# A minibinder for molybdenum cofactor biosynthesis protein B

A phenylalanine on one helix of molybdenum cofactor biosynthesis protein B stood out at this site, surrounded by side chains of the 69-residue starting binder.

Target sequence: MKPDHVQPMTVSGAVITVSSSRTRETDTTGDTIKTLLEDAGIAITYYTIVPDRIETIRSEVIRALDQASCIVLNGGTGLTHDDCTIEAVTPLLDKQIDGFGELFRMMSFSEISSAAMLSRAVAGISGGKAIFCIPGSTGAAKLATSALIIPEIRHILTHANK

Starting binder: GKKKLSLAQFKMLAREFFNILDAAEEEDDEEIEERLENVREILKGAGAPDEFVERFIEMIERVVERYRQ

Here is the predicted structure of the unmutated complex.
């Protein structure tokens, strides 16, 4: 009988950048996320840049789910008409991790502002794999990846596969 | 200077949050209460205002209620 604590497991990562303007040469945020995951022992098995379109985002998430267990989308999470990442991903989730967005927005309680309220983040489970939608700014993505995703991914996946 | 959670304090909070989700799945109300107190202690130790602490606890309690349905 194995303990109920986090199990050692191999985690593979996918990074999907949602942007209609970034290229592989200019995707500083995607590069930062990839480097952080790799430094934490999470091999990157899929990386792509997709435009801000629901159908295209959803198609690439489905492809990433076939290749990785930790899928990180950055960009397209605001409240403008073009921001549709969360709307594209949410129907794919079996279960949302309620509170992830609030936890993300409160990373610095002394800096909570109206601009922070415009930032959205979602995390959830699909077929035993984890999907994270985070903002496209490099600072926010770096913090979410290093402080939330990396430290907790094995815990999350252990529970998703019970 | 302004007060904010250190990266280490934030990681501790995230760990408590996910452990509370585990306890909620197992209906372990005593563990939930103990871990909510840990969250309060971490936030107060970091200098968080009382209003922030209570809003954060209320968020966690809303999440726990979803597991009971």
């Amino acid at each position: 009988m194995k303990p109920d604590h986090v199990q050692p497991m191999t985690v593979s990562g996918a990074v999907i950048t949602v942007s209609s303007s970034r290229t592989r040469e200019t995707d500083t945020t995607g590069d930062t996320i990839k480097t952080l995951l790799e430094d934490a022992g999470i091999a990157i098995t899929y990386y792509t840049i997709v435009p801000d379109r629901i159908e295209t985002i959803r198609s690439e998430v489905i492809r990433a789910l076939d290749q990785a267990s930790c899928i990180v989308l950055n960009g397209g999470t605001g409240l403008t008409h073009d921001d549709c990442t969360i709307e594209a991903v949410t129907p794919l989730l079996d279960k949302q991790i309620d509170g992830f967005g609030e936890l993300f927005r409160m990373m610095s309680f002394s800096e909570i502002s109206s601009a922070a309220m415009l930032s959205r983040a979602v995390a959830g489970i699909s077929g035993g794999k984890a999907i994270f939608c985070i903002p496209g700014s490099t600072g926010a993505a770096k913090l979410a990846t290093s402080a939330l995703i990396i430290p907790e991914i094995r815990h999350i996946l252990t529970h998703a596969n019970k | 200077g302004k007060k904010k959670l250190s990266l280490a304090q934030f990681k501790m909070l995230a760990r408590e949050f996910f452990n509370i989700l585990d306890a909620a799945e197992e209906e372990d109300d005593e563990e939930i209460e103990e871990r909510l107190e840990n969250v309060r202690e971490i936030l107060k130790g970091a200098g968080a205002p009382d209003e922030f602490v209570e809003r954060f606890i209320e968020m966690i309690e809303r999440v726990v209620e979803r597991y009971r349905q």

That residue, the target's Phe109, lay beside a hydrophobic patch including Leu103, Met106 and Leu148, bordered by the acidic Asp98, Glu102 and Glu152. The binder approached mainly through helices 1 and 3. All structures and binding effects here were computed, not measured, and may be mistaken.

## 1. Arg15Ile

Replacing Arg15 in the binder's helix 1 with isoleucine decreased predicted affinity. The arginine had formed a salt bridge with the target's Glu152, whereas this candidate could not be placed reliably. A nonpolar side chain probably suited that charged edge poorly.

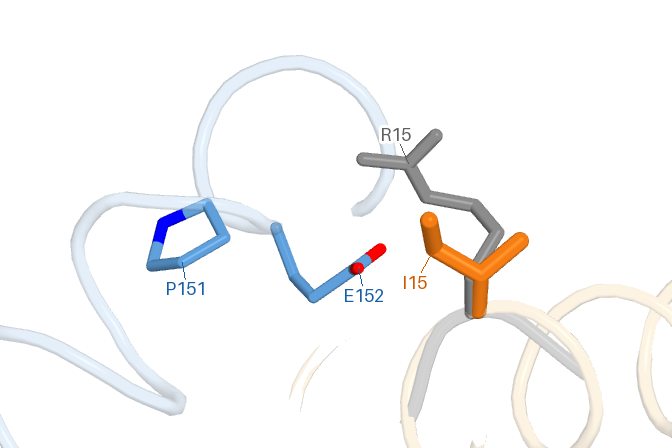
Arg15Ile overlaid on the earlier pose near Pro151 and Glu152, with the old side chain gray, the new one orange and target residues blue. Throughout, dashed lines are the polar contacts of just the one model drawn; only those that persist from model to model count as bonds in the text.

## 2. Asp22Leu

Asp22Leu, also in helix 1, was predicted to be neutral. Aspartate had hydrogen-bonded to the target's His155 and His159; leucine rested against both and against His5. The binder's Arg15 and Asn19 also reached the target's Asp4, so new contacts may have offset the lost bonds. Asp22 stayed.

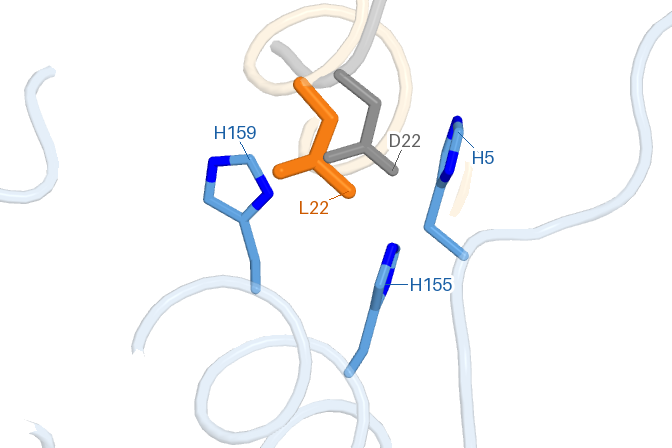
Asp22Leu with the target's His5, His155 and His159.

## 3. Phe18Leu

With Phe18Leu in helix 1, the modelled interface deteriorated. The ring had lain against the target's Glu152 and Ile156, and with leucine no dependable binding arrangement emerged. The smaller side chain may have covered too little of that surface.

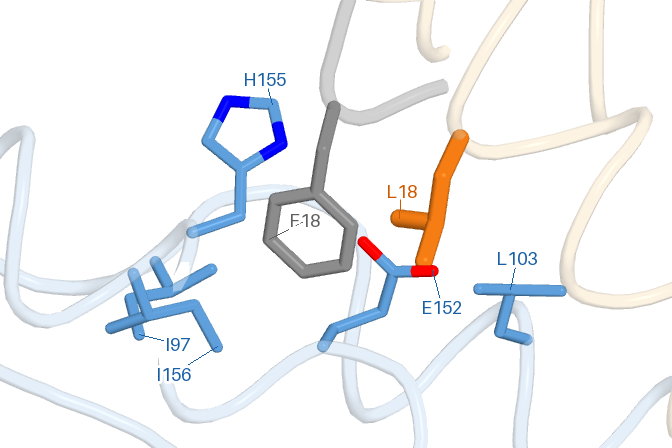
Phe18Leu among the target's Ile97, Leu103, Glu152, His155 and Ile156.

## 4. Phe10Leu

Phe10Leu in helix 1 increased predicted affinity greatly. Phenylalanine had contacted the target's Leu103, Ala147 and Leu148, while leucine met Met107 and the binder shifted. The binder's Leu5 moved from Phe109 to Ser110, its Ala48 and Pro49 left Phe109, and its Arg15 gained a hydrogen bond to the target's Pro151 backbone.

Removing the bulky ring plausibly let the helix settle better while keeping a hydrophobic contact. This candidate became the running best.

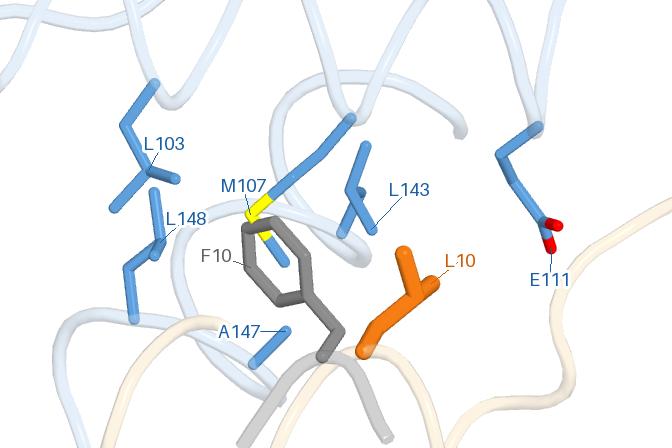
Phe10Leu near the target's Leu103, Met107, Ala147 and Leu148.

## 5. Phe52His

In helix 3, Phe52His was predicted to weaken binding. Phenylalanine had nestled against the target's Met106 and Phe109, but histidine only grazed Phe109. The binder also lost the contacts of Leu5 with Ser110 and the hydrogen bond from Asp22 to His159. A smaller, polar ring seemed a poor partner for these hydrophobic neighbours.

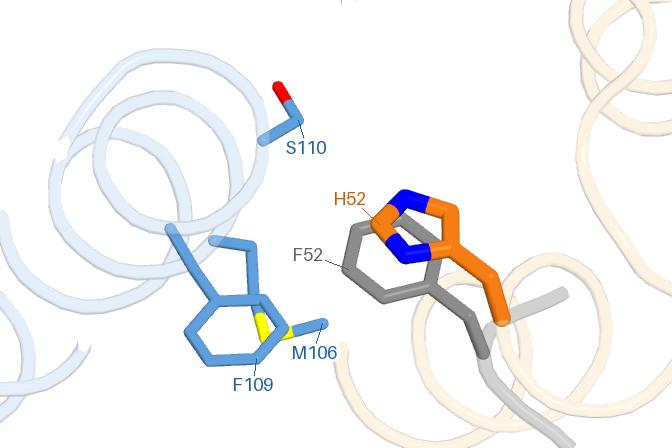
Phe52His beside the target's Met106, Phe109 and Ser110.

## 6. Arg15Lys

Predicted affinity was essentially unchanged by Arg15Lys, and the replacement was not kept. Lysine merely brushed the target's Glu152, giving up arginine's salt bridge and its hydrogen bond to Pro151. Those bonds thus appeared dispensable in this pose, and the earlier isoleucine result may have reflected that residue's nonpolar, branched shape.

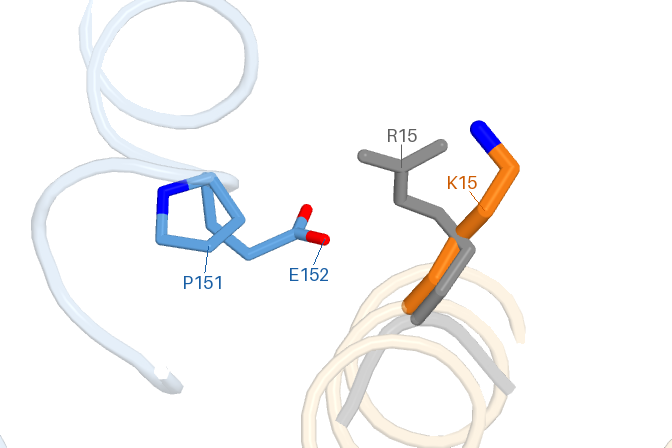
Arg15Lys with the target's Pro151 and Glu152.

## 7. Ala14Thr

The modelled interface improved with Ala14Thr in helix 1. Alanine had been only just within reach of the target's Leu103, Met107, Ala147, Leu148 and Glu152. Threonine hydrogen-bonded to the Ala147 backbone and pressed against Leu148, and the binder's Leu10 now reached Ala147, although its Leu5 left Ser110.

With both a hydroxyl and a methyl group, threonine apparently suited a small gap lined by backbone and hydrophobic side chains. It was carried forward.

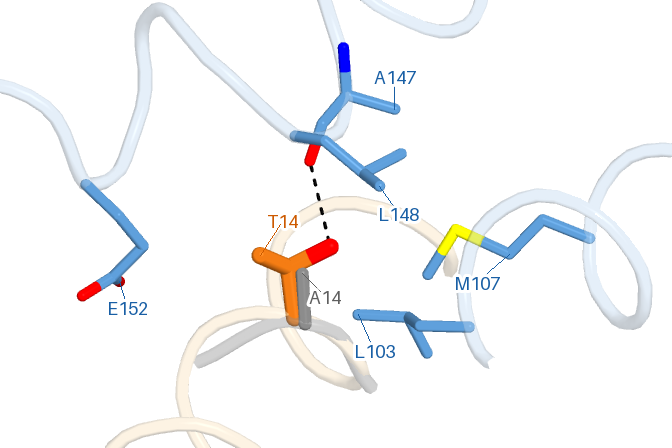
Ala14Thr among the target's Leu103, Met107, Ala147, Leu148 and Glu152.

## 8. Leu7Met and Leu10His

Together, Leu7Met and Leu10His in helix 1 were predicted to be deleterious. Met7 preserved leucine's contacts with the target's Ser146 and Ala147. His10 retained Met107 and Ala147, added Leu143 and hydrogen-bonded to Glu111. The contacts alone did not explain the decline; burying a polar ring may have been costly, but neither replacement was tested separately.

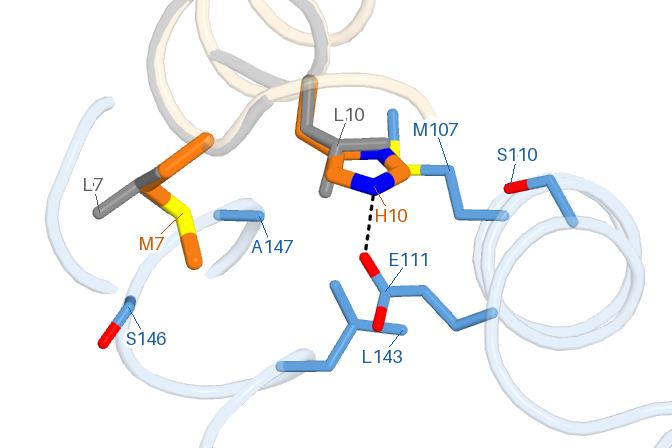
Leu7Met and Leu10His near the target's Met107, Glu111, Leu143, Ser146 and Ala147.

## 9. Lys2Met and Arg15His

Lys2Met in the binder's N-terminal loop, combined with Arg15His, was predicted to strengthen binding. Lys2 had no stable partner, whereas methionine lay against the target's Ser110. Arg15 had by now drifted to the fringe of Pro151 and Glu152, and histidine only skimmed Glu152. The new loop contact may have helped, though the two effects could not be separated. Both replacements entered the running best.

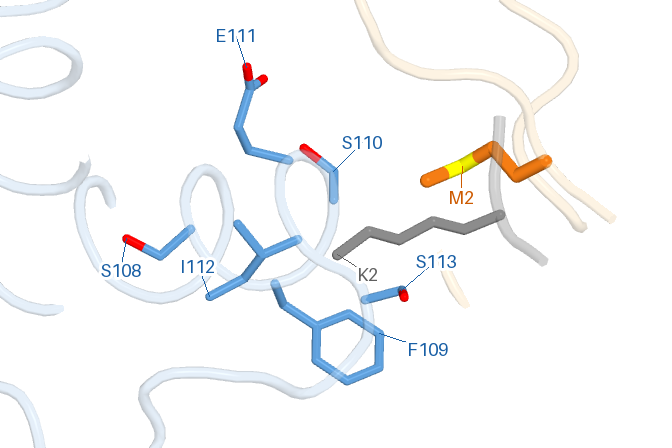
Lys2Met alongside the target's Ser108 to Ser113.

## 10. Leu13Pro and Arg66Met

Predicted affinity fell sharply when Leu13Pro in helix 1 was paired with Arg66Met in helix 3. Leu13 had contacted the target's Met107, and Arg66 had formed salt bridges with Asp98 and Glu102. The candidate had no trustworthy pose. Proline tends to disrupt helices and methionine carries no charge, so either could have contributed.

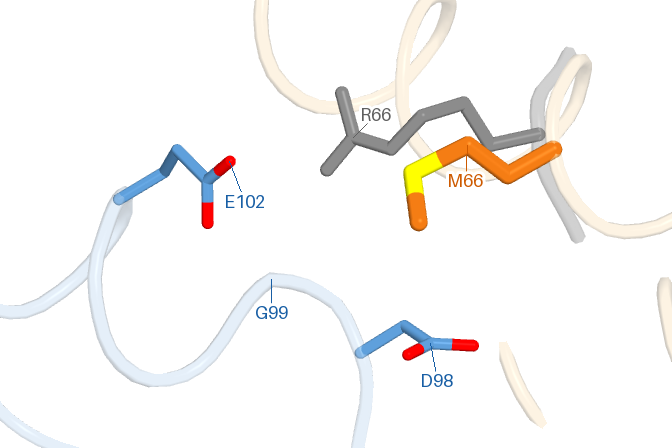
Arg66Met with the target's Asp98, Gly99 and Glu102.

## 11. Leu13Ile and Val63Leu

Leu13Ile with Val63Leu, in helices 1 and 3 respectively, was predicted to weaken binding. Ile13 still met the target's Met107, and Leu63 added Asp98 to valine's contact with Gly99. However, the binder's Met59 lost Leu103 and Met106, and its Arg66 lost the salt bridge to Glu102. The longer leucine may have pushed helix 3 outward, although an effect of Ile13 could not be excluded.

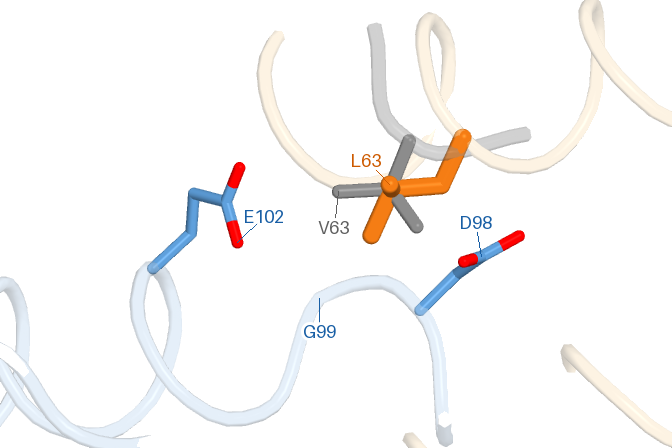
Val63Leu facing the target's Asp98, Gly99 and Glu102.

## 12. Leu10Thr

The modelled interface deteriorated markedly with Leu10Thr. Leucine had spanned the target's Met107 and Ala147, while threonine reached only Met107. Set beside the phenylalanine result, this suggested a need for intermediate hydrophobic bulk, with threonine too short and polar.

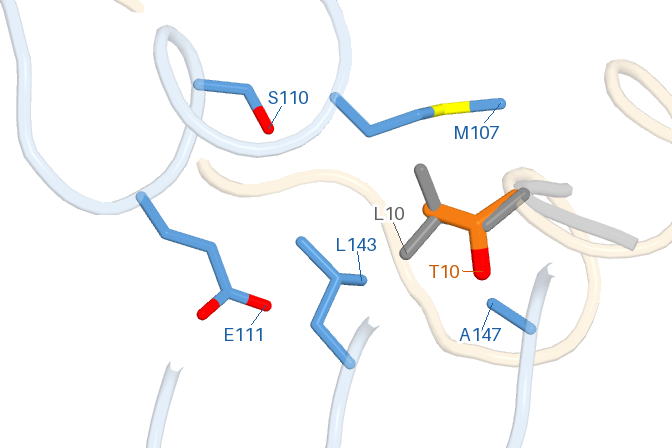
Leu10Thr near the target's Met107, Leu143 and Ala147.

## 13. Phe17Gly and Phe52Leu

Phe17Gly in helix 1 and Phe52Leu in helix 3 jointly caused a large decrease in predicted affinity. Phe17 had covered the target's Gly99 and Leu103, and Phe52 its Met106, Phe109 and Ser110. Without the rings, the binder's position was uncertain. Lost hydrophobic surface and glycine's weak helix preference were likely factors, in unknown proportions.

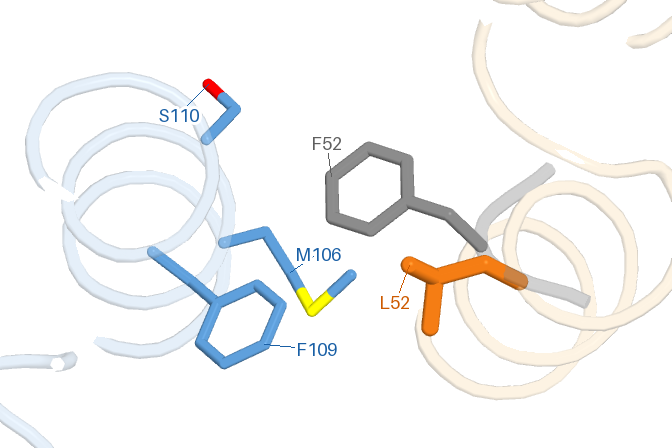
Phe52Leu overlaid on the earlier pose beside the target's Met106, Phe109 and Ser110.

## 14. Lys4Tyr and Phe17Met

The combination of Lys4Tyr in the N-terminal loop and Phe17Met was predicted to be strongly deleterious. Lys4 had rested against the target's Glu111, and Phe17 against Gly99 and Leu103; the candidate yielded no reliable complex. Flexible methionine may have been a poor substitute for a flat ring, but tyrosine also removed a positive charge near a glutamate.

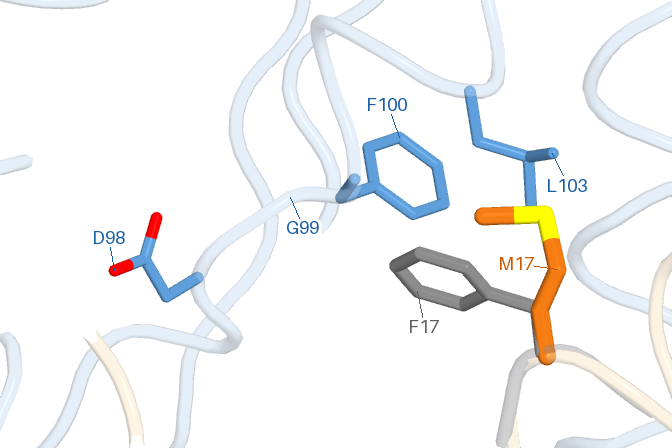
Phe17Met overlaid on the earlier pose near the target's Asp98, Gly99, Phe100 and Leu103.

## 15. Arg66Ser

Arg66Ser lowered predicted affinity. Arginine's salt bridges to the target's Asp98 and Glu102 gave way to a hydrogen bond with Asp98 alone. The short, uncharged serine presumably could not satisfy both acidic residues.

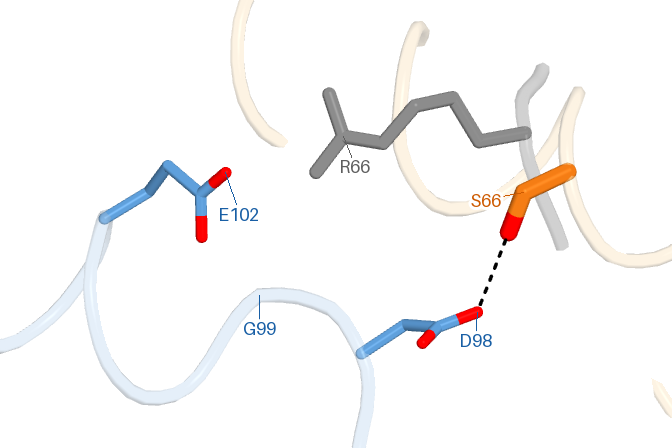
Arg66Ser with the target's Asp98, Gly99 and Glu102.

## 16. Tyr67Lys

Near the end of helix 3, Tyr67Lys was predicted to be neutral and was not adopted. Both side chains made only glancing contact with the target's Asp98, so the added charge probably lay too far out to help.

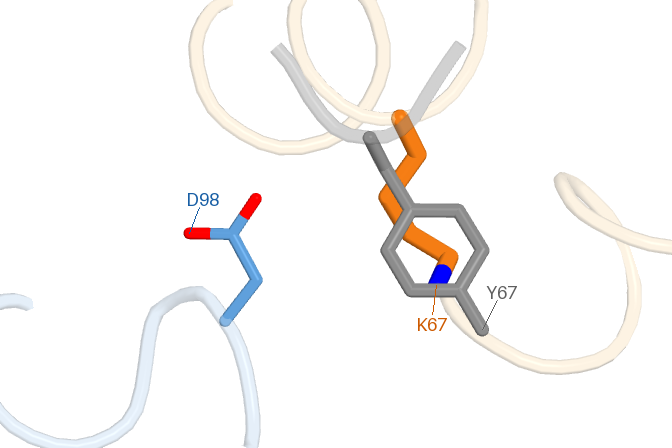
Tyr67Lys near the target's Asp98.

## What the target wants from a binder

The best design was candidate 9, carrying Lys2Met, Phe10Leu, Ala14Thr and Arg15His. Its modelled interface was confident and far better than that of the starting binder.

Final binder: GMKKLSLAQLKMLTHEFFNILDAAEEEDDEEIEERLENVREILKGAGAPDEFVERFIEMIERVVERYRQ

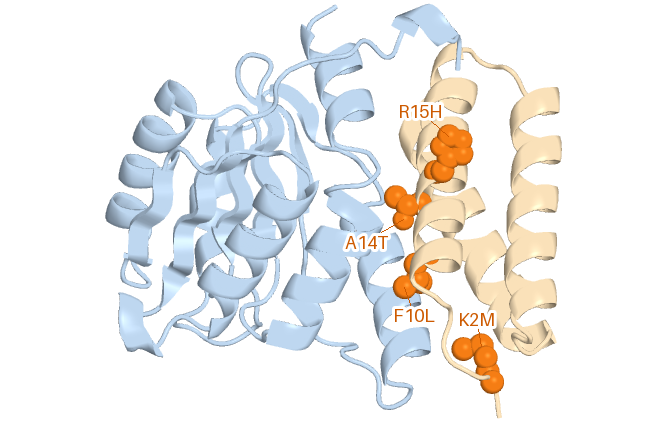
The final complex, with the target pale blue, the binder pale orange and side chains differing from the start as orange spheres.

In helix 1, the predictions favored a medium hydrophobic side chain, leucine, at binder position 10 against the target's Met107 and Ala147. They favored threonine at 14 for the Ala147 backbone and Leu148, and phenylalanine at 18 against Ile97, Glu152 and Ile156. In helix 3, they favored phenylalanine at 52 for Met106 and Phe109, and arginine's reach and charge at 66 for Asp98 and Glu102.

The binder's Phe17, Phe56 and Met59 covered the target's Leu103, its Leu13 met Met107, and its Met2 touched Ser110, though none was tested alone. Binder positions 22 and 67 were more forgiving, and 15 accommodated lysine and, alongside Met2, histidine.

The predictions argued against a bulky ring or a short polar residue at 10, isoleucine at 15, and shrinking the side chains at 18, 52 or 66. Paired replacements also cautioned, less directly, against proline or glycine in helix 1, losing the ring at 17 and extra bulk at 63.